# Reviewing a minibinder against a DUF1090 family protein

## The starting design

The starting design was a helical minibinder of 89 residues, directed at a DUF1090 family protein from Phyllobacteriaceae. The target sequence may be one domain of that protein. All structures and outcomes here were computed by a model, and none was measured experimentally.

Target sequence: MRQQLARHCAVRGKSALAVILLFAAPGLGFAQDEDRSTLPKDVRAFMERRDECDHFRNEEAYDEARGVEIEKGVAKFCTGTDAELESLRQRHRRDPAVTKALSSYEADIE

Starting binder sequence: NLVEIVRELNAKHRPEIRHNPKMAILVQQLLRAAFRGDKKAAVEVLKEMIPLAKKMIEKEEAKGHVGSERVKALKAFLKDLEEQAKELQ

Modelled complex:
């Protein structure tokens, strides 16, 4: 796709996707929720494991060795995540801070 | 080029692949076969991905999501898997 628009002076790419990838949105949910120290211990442990699960299942290997590590990471960190998320949502259903913290995780991925 | 074929398949269907950890694992196995140039292994992995994609469709439809955008995307993914398995055999 040719995208020589009058407003842009220097975009010359065959890789339109490369232009999109240059803008990993820096504010993608990271700005407000870095301090988990006040959440219950079981919730913090889950979030650490599930964040690793989400990282590995979203990664594409750049070589064979990385592919092995991704497979291991997915198997290790994603196993049982649906049941654990449901259990924590029920256990802490009266805690608004926990409900908010867990709201960003997709259910039923297994 | 087998690597490019697999990367294009993954890029086209990434939401469907990342949604299910078993599918994400199989895609990594498919990429690994491609990095080795092992077409036979790649076909074998594609043949494992096919019944999983069918199961993912069945699961979504059982939730009442027949005709949803996710089901349409999963069916497109399944079709591409079947075509690639046939073409690489």
């Amino acid at each position: 796709m040719r995208q020589q628009l009058a407003r842009h002076c220097a975009v010359r790419g065959k890789s339109a996707l490369a232009v999109i990838l240059l803008f990993a949105a820096p504010g993608l949910g990271f700005a407000q929720d870095e301090d988990r120290s006040t959440l219950p211990k079981d919730v913090r442990a889950f979030m650490e494991r599930r964040d690793e699960c989400d990282h590995f299942r979203n990664e594409e290997a750049y070589d064979e060795a990385r592919g092995v590590e991704i497979e291991k990471g997915v198997a290790k960190f994603c196993t049982g995540t649906d049941a654990e998320l449901e259990s924590l949502r029920q256990r802490h259903r009266r805690d608004p801070a926990v409900t908010k913290a867990l709201s960003s995780y997709e259910a039923d991925i297994e | 080029n087998l690597v490019e074929i697999v990367r294009e398949l993954n890029a086209k269907h990434r939401p469907e692949i990342r949604h299910n950890p078993k599918m994400a694992i199989l895609v990594q196995q498919l990429l690994r076969a491609a990095f080795r140039g092992d077409k036979k292994a790649a076909v074998e992995v594609l043949k494992e991905m096919i019944p999983l994609a069918k199961k993912m469709i069945e699961k979504e439809e059982a939730k009442g999501h027949v005709g949803s955008e996710r089901v349409k995307a999963l069916k497109a993914f399944l079709k591409d898997l079947e075509e690639q398995a046939k073409e690489l055999q």

The binder's second helix lay across the largely acidic target stretch from R57 to A75. Along this helix, A24 rested on target R57, I25 on target E71, V74 and A75, and F35 on the target loop around Y62. Binder Q28 and Q29 supplied hydrogen bonds, while R32 and R36 formed salt bridges with target E71 and E64, respectively.

From the first helix, binder R7 and N10 engaged target E60, and R18 met target R57 and N58. Binder H19, P21, K59, K63 and R70 held the target's tail, from E106 to E110. Each step was compared with the parent sequence, meaning the best design up to that point.

## Step 1: Q28F

Q28F was evaluated for its predicted effect on binding, and the call was strongly unfavorable. In the middle of the second helix, binder Q28 had hydrogen-bonded to the backbone of target E59 and A61 and lain against I70 and E71. With phenylalanine, the model could not place the binder reliably. A rigid ring may have been too bulky for this spot, although no dependable structure was available to confirm that. The substitution was dropped.

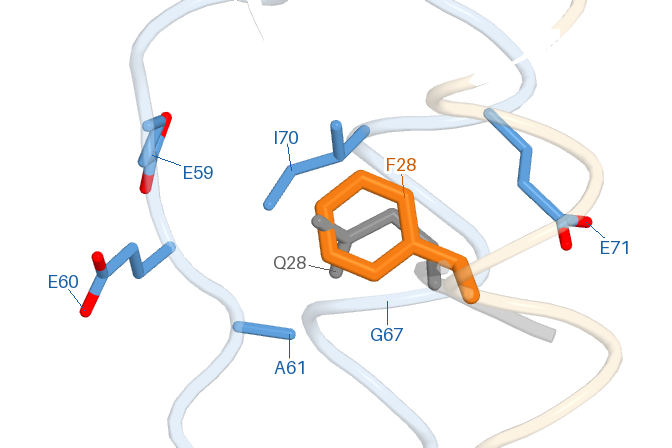
Q28F near target E59, A61, I70 and E71, with the old side chain in gray, the new one in orange and the target's residues in blue. In every panel, a dashed line is a polar contact in that particular model; the text follows the consensus of the predictions, so the two can differ.

## Step 2: I25Y and R32A

With I25Y and R32A in place, predicted binding fell sharply. Binder I25 had covered target E71, V74 and A75, while R32 had stretched along E64, G67 and V68 and paired with E71. The variant gave no trustworthy binding pose. Tyrosine could have crowded the target helix, and alanine offered neither arginine's reach nor its charge, but the two effects could not be separated. Neither substitution was kept.

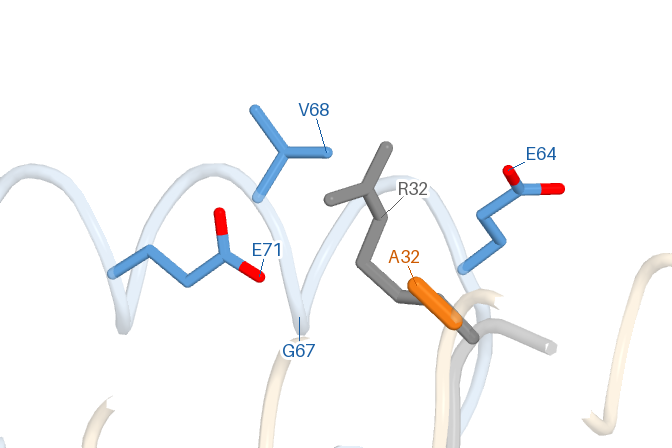
R32A beside target E64, G67, V68 and E71.

## Step 3: R70K

As for R70K, modelled binding improved. Binder R70, in the fourth helix, had formed a salt bridge with target E106. Lysine retained the positive charge but hardly reached that glutamate. The salt bridge was apparently dispensable, though the contacts did not explain the gain. R70K entered the parent sequence.

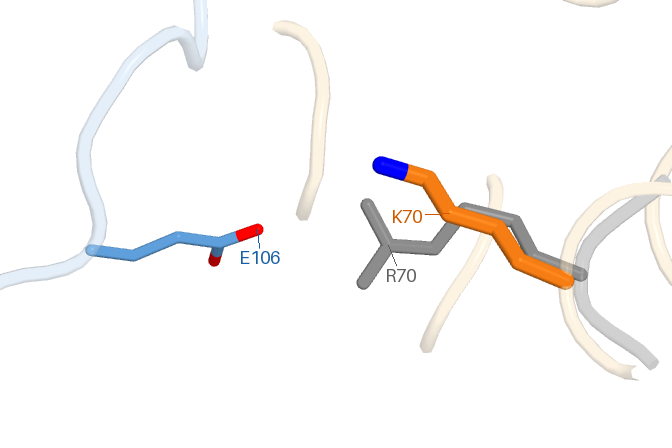
R70K and target E106.

## Step 4: Q28S

According to the model, Q28S likely enhanced binding. Serine gave up glutamine's hydrogen bonds to the backbone of target E59 and A61, along with its packing against I70. It bonded instead to the backbone of target G67 and to E71, while neighboring binder Q29 lost a hydrogen bond to E71.

Set beside the phenylalanine result, this suggested a tight space in which a small side chain let the helices sit together more comfortably. Q28S was carried forward with R70K.

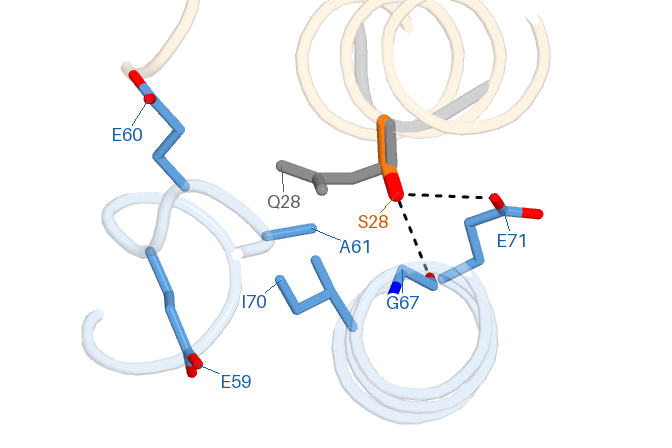
Q28S among target E59, A61, G67, I70 and E71.

## Step 5: R18N

When R18N was assessed, the prediction was neutral. At the end of the first helix, asparagine preserved arginine's backbone hydrogen bond to target R57 and its hydrogen bond and packing with N58. It also settled against R57. A shorter, uncharged polar side chain seemed able to do the same job, and the parent sequence stayed unchanged.

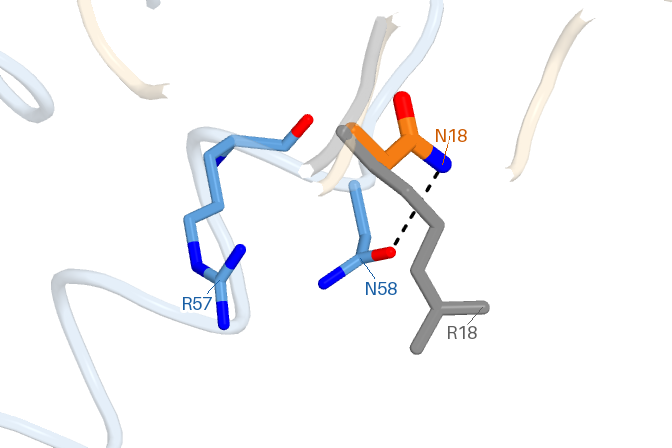
R18N next to target R57 and N58.

## Step 6: R18N and V27K

With R18N and V27K together, computed binding rose. Binder N18 behaved as in the previous step. V27, in the second helix, had made no lasting contact with the target, whereas lysine reached the backbone of target R57 and E59 and hydrogen-bonded there.

Elsewhere, binder P21 gained packing against target E110, and N10 lost its bond to E60. Binder S28 now rested on target G67 without its hydrogen bonds to G67 and E71.

Because R18N alone had been neutral, the gain probably came from K27, at least alongside N18. Its long, positive side chain was well suited to backbone carbonyls at an acidic loop. Both substitutions joined the parent sequence.

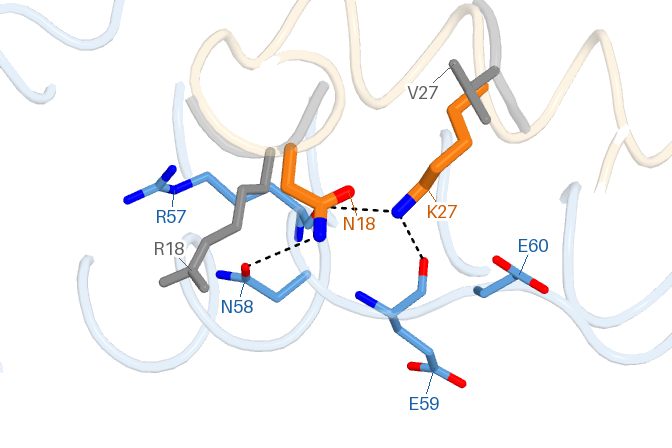
R18N and V27K with target R57, N58, E59 and E60.

## Step 7: F35E

In the case of F35E, predicted binding suffered badly. Binder F35, late in the second helix, had lain across target A61, Y62 and D63. Glutamate abandoned that patch and sat against target E64, bringing like charges together. Binder R7 also exchanged its salt bridge with target E60 for a bond to the Y62 backbone, and N18 lost its backbone bond to R57. Lost ring packing and charge repulsion plausibly both contributed, and F35 was retained.

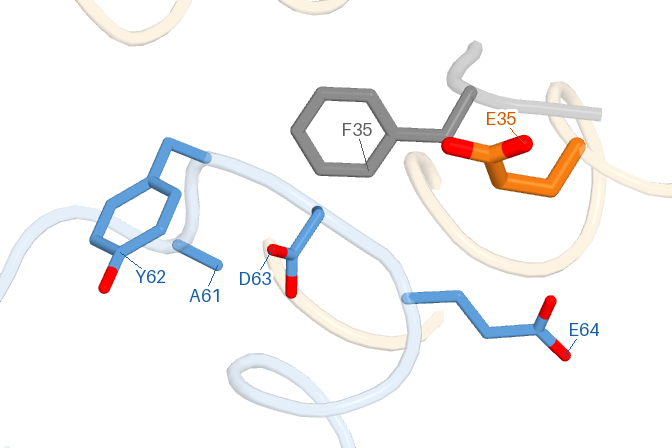
F35E by target A61, Y62, D63 and E64.

## Step 8: L31F

The model indicated that L31F likely had no effect on binding. In the second helix, binder L31 had touched target E60 and A61, while phenylalanine touched only E60. Binder N10 regained its bond to target E60 and S28 reached I70, but R32 lost a salt bridge that it made with E64 in the parent sequence. These shifts may have offset one another. Leucine stayed.

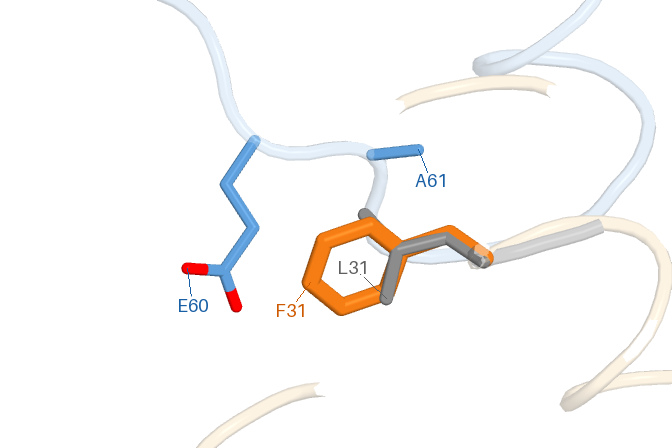
L31F against target E60 and A61.

## Step 9: F35L

F35L was evaluated next, and the computed call was unfavorable. Leucine kept contact with target D63 but lost phenylalanine's hold on A61 and Y62. Binder S28 recovered its hydrogen bonds to target G67 and E71, which did not make up the difference. Since leucine introduced no charge, the result suggested that a broad, flat ring mattered here beyond hydrophobicity alone. The substitution was set aside.

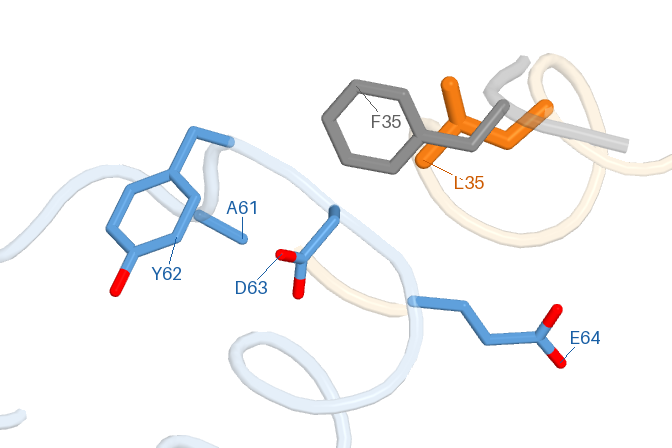
F35L alongside target A61, Y62, D63 and E64.

## Step 10: K63R

With K63R in place, predicted binding stayed level. Binder K63, in the third helix, had formed a salt bridge with target D108. Arginine kept the bridge and added packing against the same aspartate. The extra contact brought no evident benefit, so the parent sequence kept lysine.

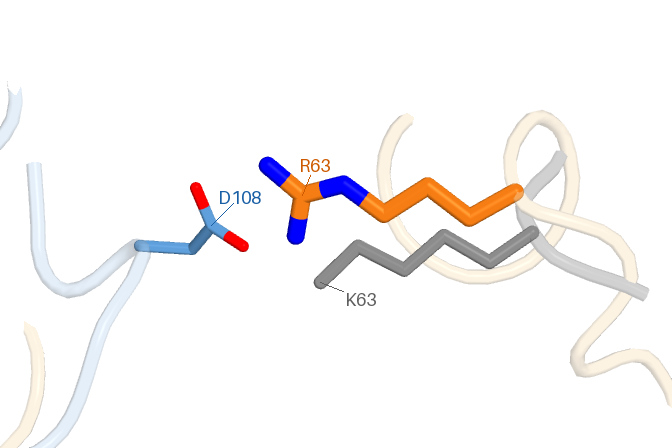
K63R and target D108.

## Step 11: F35Y

On the matter of F35Y, modelled binding was essentially unaffected. Tyrosine preserved the packing on target A61, Y62 and D63, extended it to E64, and added hydrogen bonds to the backbone of A61 and Y62. Together with the glutamate and leucine results, this pointed to the aromatic ring as the useful feature, with the hydroxyl optional. Binder F35 remained.

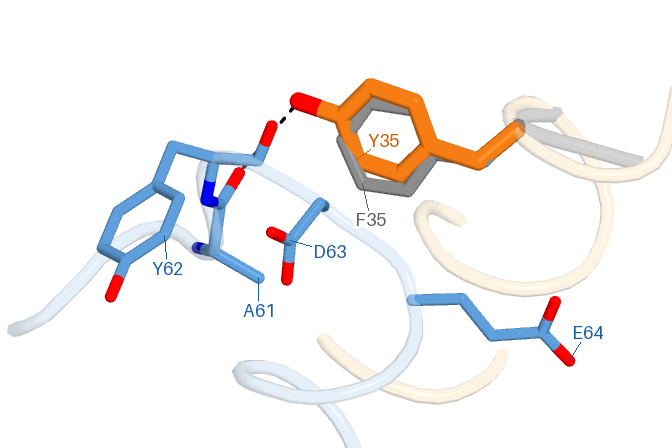
F35Y with target A61, Y62, D63 and E64.

## Step 12: A24R

From what the model said, A24R likely diminished binding. Binder A24 had fitted against target R57 near the start of the second helix. Arginine kept that contact and added hydrogen bonds to the backbone of R57 and E59, which binder K27 had already engaged.

The surroundings rearranged. Binder R14 and K27 formed salt bridges with target E60 while R7 lost its own, and binder N18 and P21 lost packing on target N58 and E110, respectively. A large cation may have crowded a site that was already served. Alanine was kept.

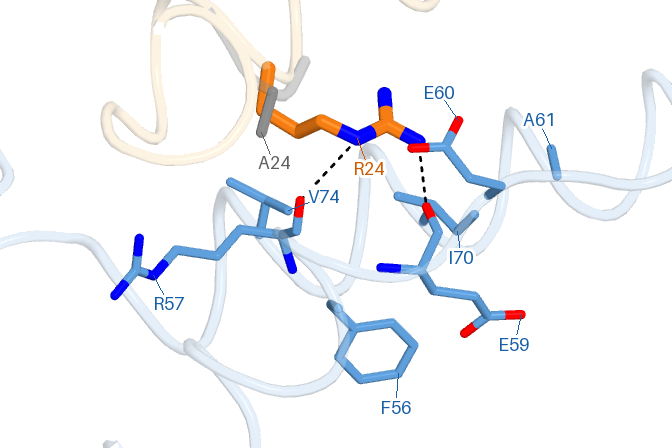
A24R amid target F56, R57, E59, E60, I70 and V74.

## Step 13: N18P and A24L

For N18P with A24L, the predicted call was strongly unfavorable. Proline at binder position 18 made no sustained target contact, forfeiting asparagine's bonds to R57 and N58. Leucine at 24 still rested on target R57. Binder H19 gained a bond to the R57 backbone but loosened its hold on target E106 and D108, and R7 lost its salt bridge with E60.

Proline, which lacks an amide hydrogen, may have distorted the end of the first helix, and leucine may have been too large. Neither was tested alone, and both were discarded.

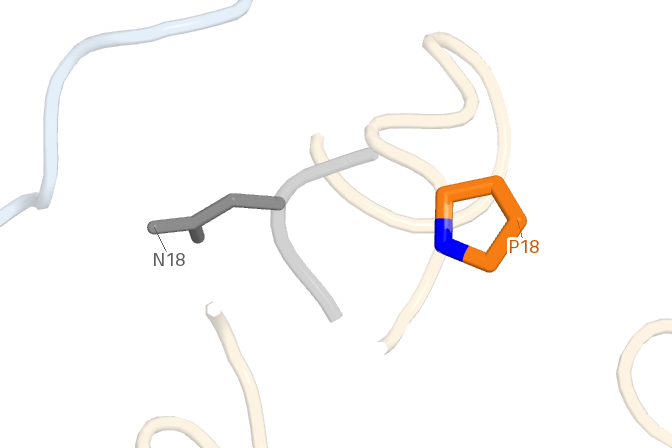
N18P, with the old binder overlaid on the new pose and no target residue near enough to be drawn.

## Step 14: R7Y

With R7Y in place, computed binding held steady. Tyrosine replaced the first-helix salt bridge to target E60 with packing on that residue and a hydrogen bond to the A61 backbone. Binder P21 lost contact with target E110. The position appeared not to require a charge, but the parent sequence kept R7.

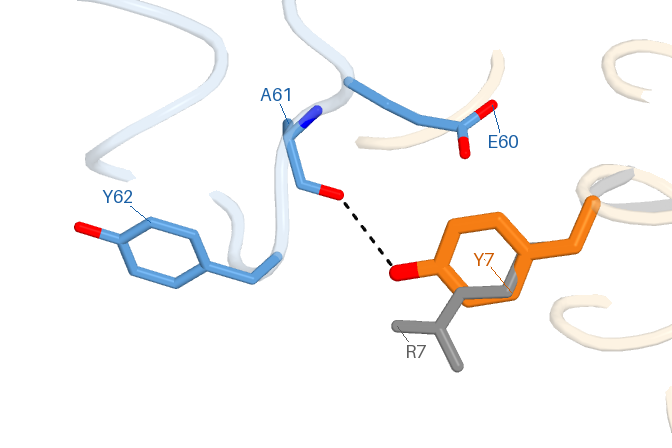
R7Y near target E60, A61 and Y62.

## Step 15: N20F and K27E

As for N20F with K27E, predicted binding suffered. Binder N20, in the loop after the first helix, had hydrogen-bonded to the backbone of target I109, which phenylalanine only grazed. Glutamate at 27 lost lysine's bonds to the backbone of target R57 and E59 and placed a negative charge near E60. Binder R32 also lost its salt bridge with target E64.

The charge reversal was a plausible cause, consistent with step 6, but N20F could have contributed too. Neither substitution was adopted.

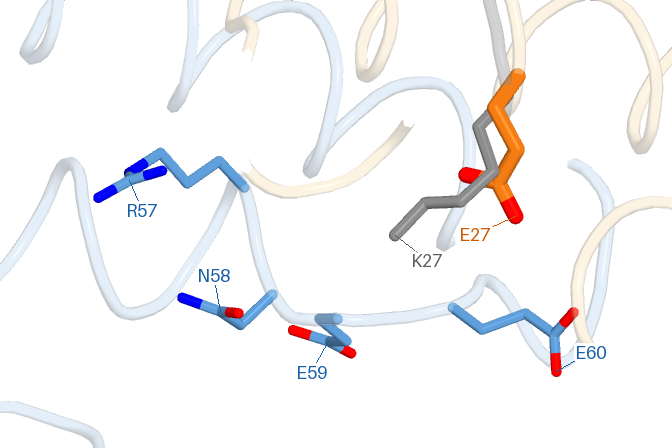
K27E close to target R57, N58, E59 and E60.

## Step 16: K63H

The model suggested that K63H likely left binding unchanged. Shorter and mostly uncharged, histidine lost the salt bridge with target D108 and found no other steady partner. That bridge therefore seemed to contribute little, perhaps because binder K59 also paired with D108. The parent sequence was retained.

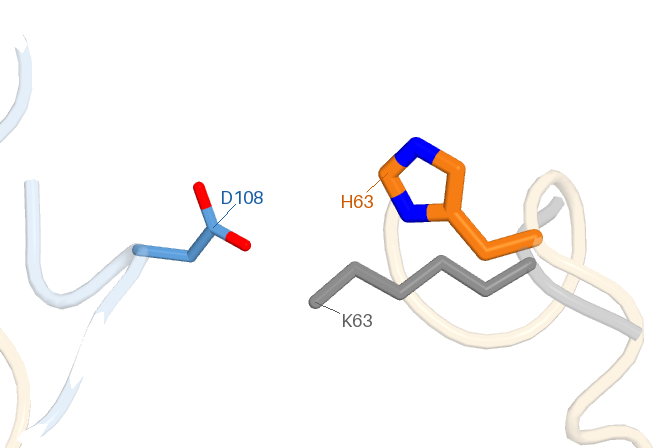
K63H and target D108.

## The final design

The best design came from step 6 and carried R18N, V27K, Q28S and R70K. Its predicted binding was far better than that of the starting design, and its interface was modelled with confidence.

Final binder sequence: NLVEIVRELNAKHRPEINHNPKMAILKSQLLRAAFRGDKKAAVEVLKEMIPLAKKMIEKEEAKGHVGSEKVKALKAFLKDLEEQAKELQ

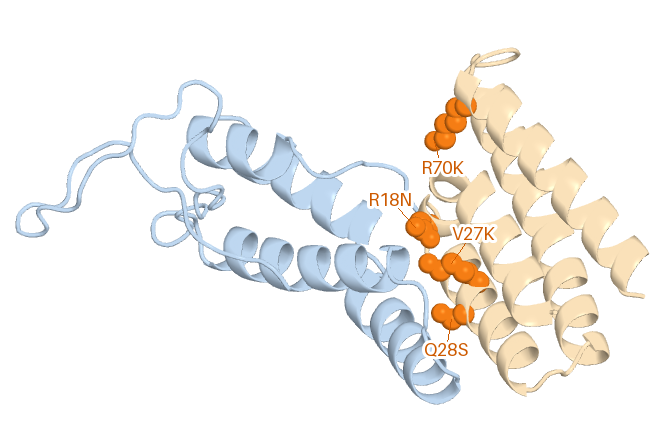
The whole final complex, with the target in pale blue, the binder in pale orange and the side chains that differ from the start as orange spheres.

## What this target wants from a binder

The predictions favored a second helix fitted closely to the target stretch from R57 to V74. On the binder, that meant lysine at 27 to reach the backbone of target R57 and E59, a small serine at 28 against G67 and E71, and an aromatic ring at 35 over A61 to D63. Alanine was preferred to arginine at 24. Binder I25 and R32 looked worth preserving, though they were only changed together. R36, at target E64, and H19, P21 and K59, at the target's tail, held their contacts in the final design but were never varied.

There was more freedom elsewhere on the binder. The model accepted arginine or tyrosine at 7, arginine or asparagine at 18, leucine or phenylalanine at 31, and lysine, arginine or histidine at 63. It preferred lysine to arginine at 70.

The predictions argued against a bulky ring at binder position 28 and against leucine or glutamate at 35. Paired substitutions raised less certain warnings about proline at 18, leucine at 24, phenylalanine at 20 and glutamate at 27. Overall, the model favored side chains sized to the available space, with negative charge kept away from target E60 and E64.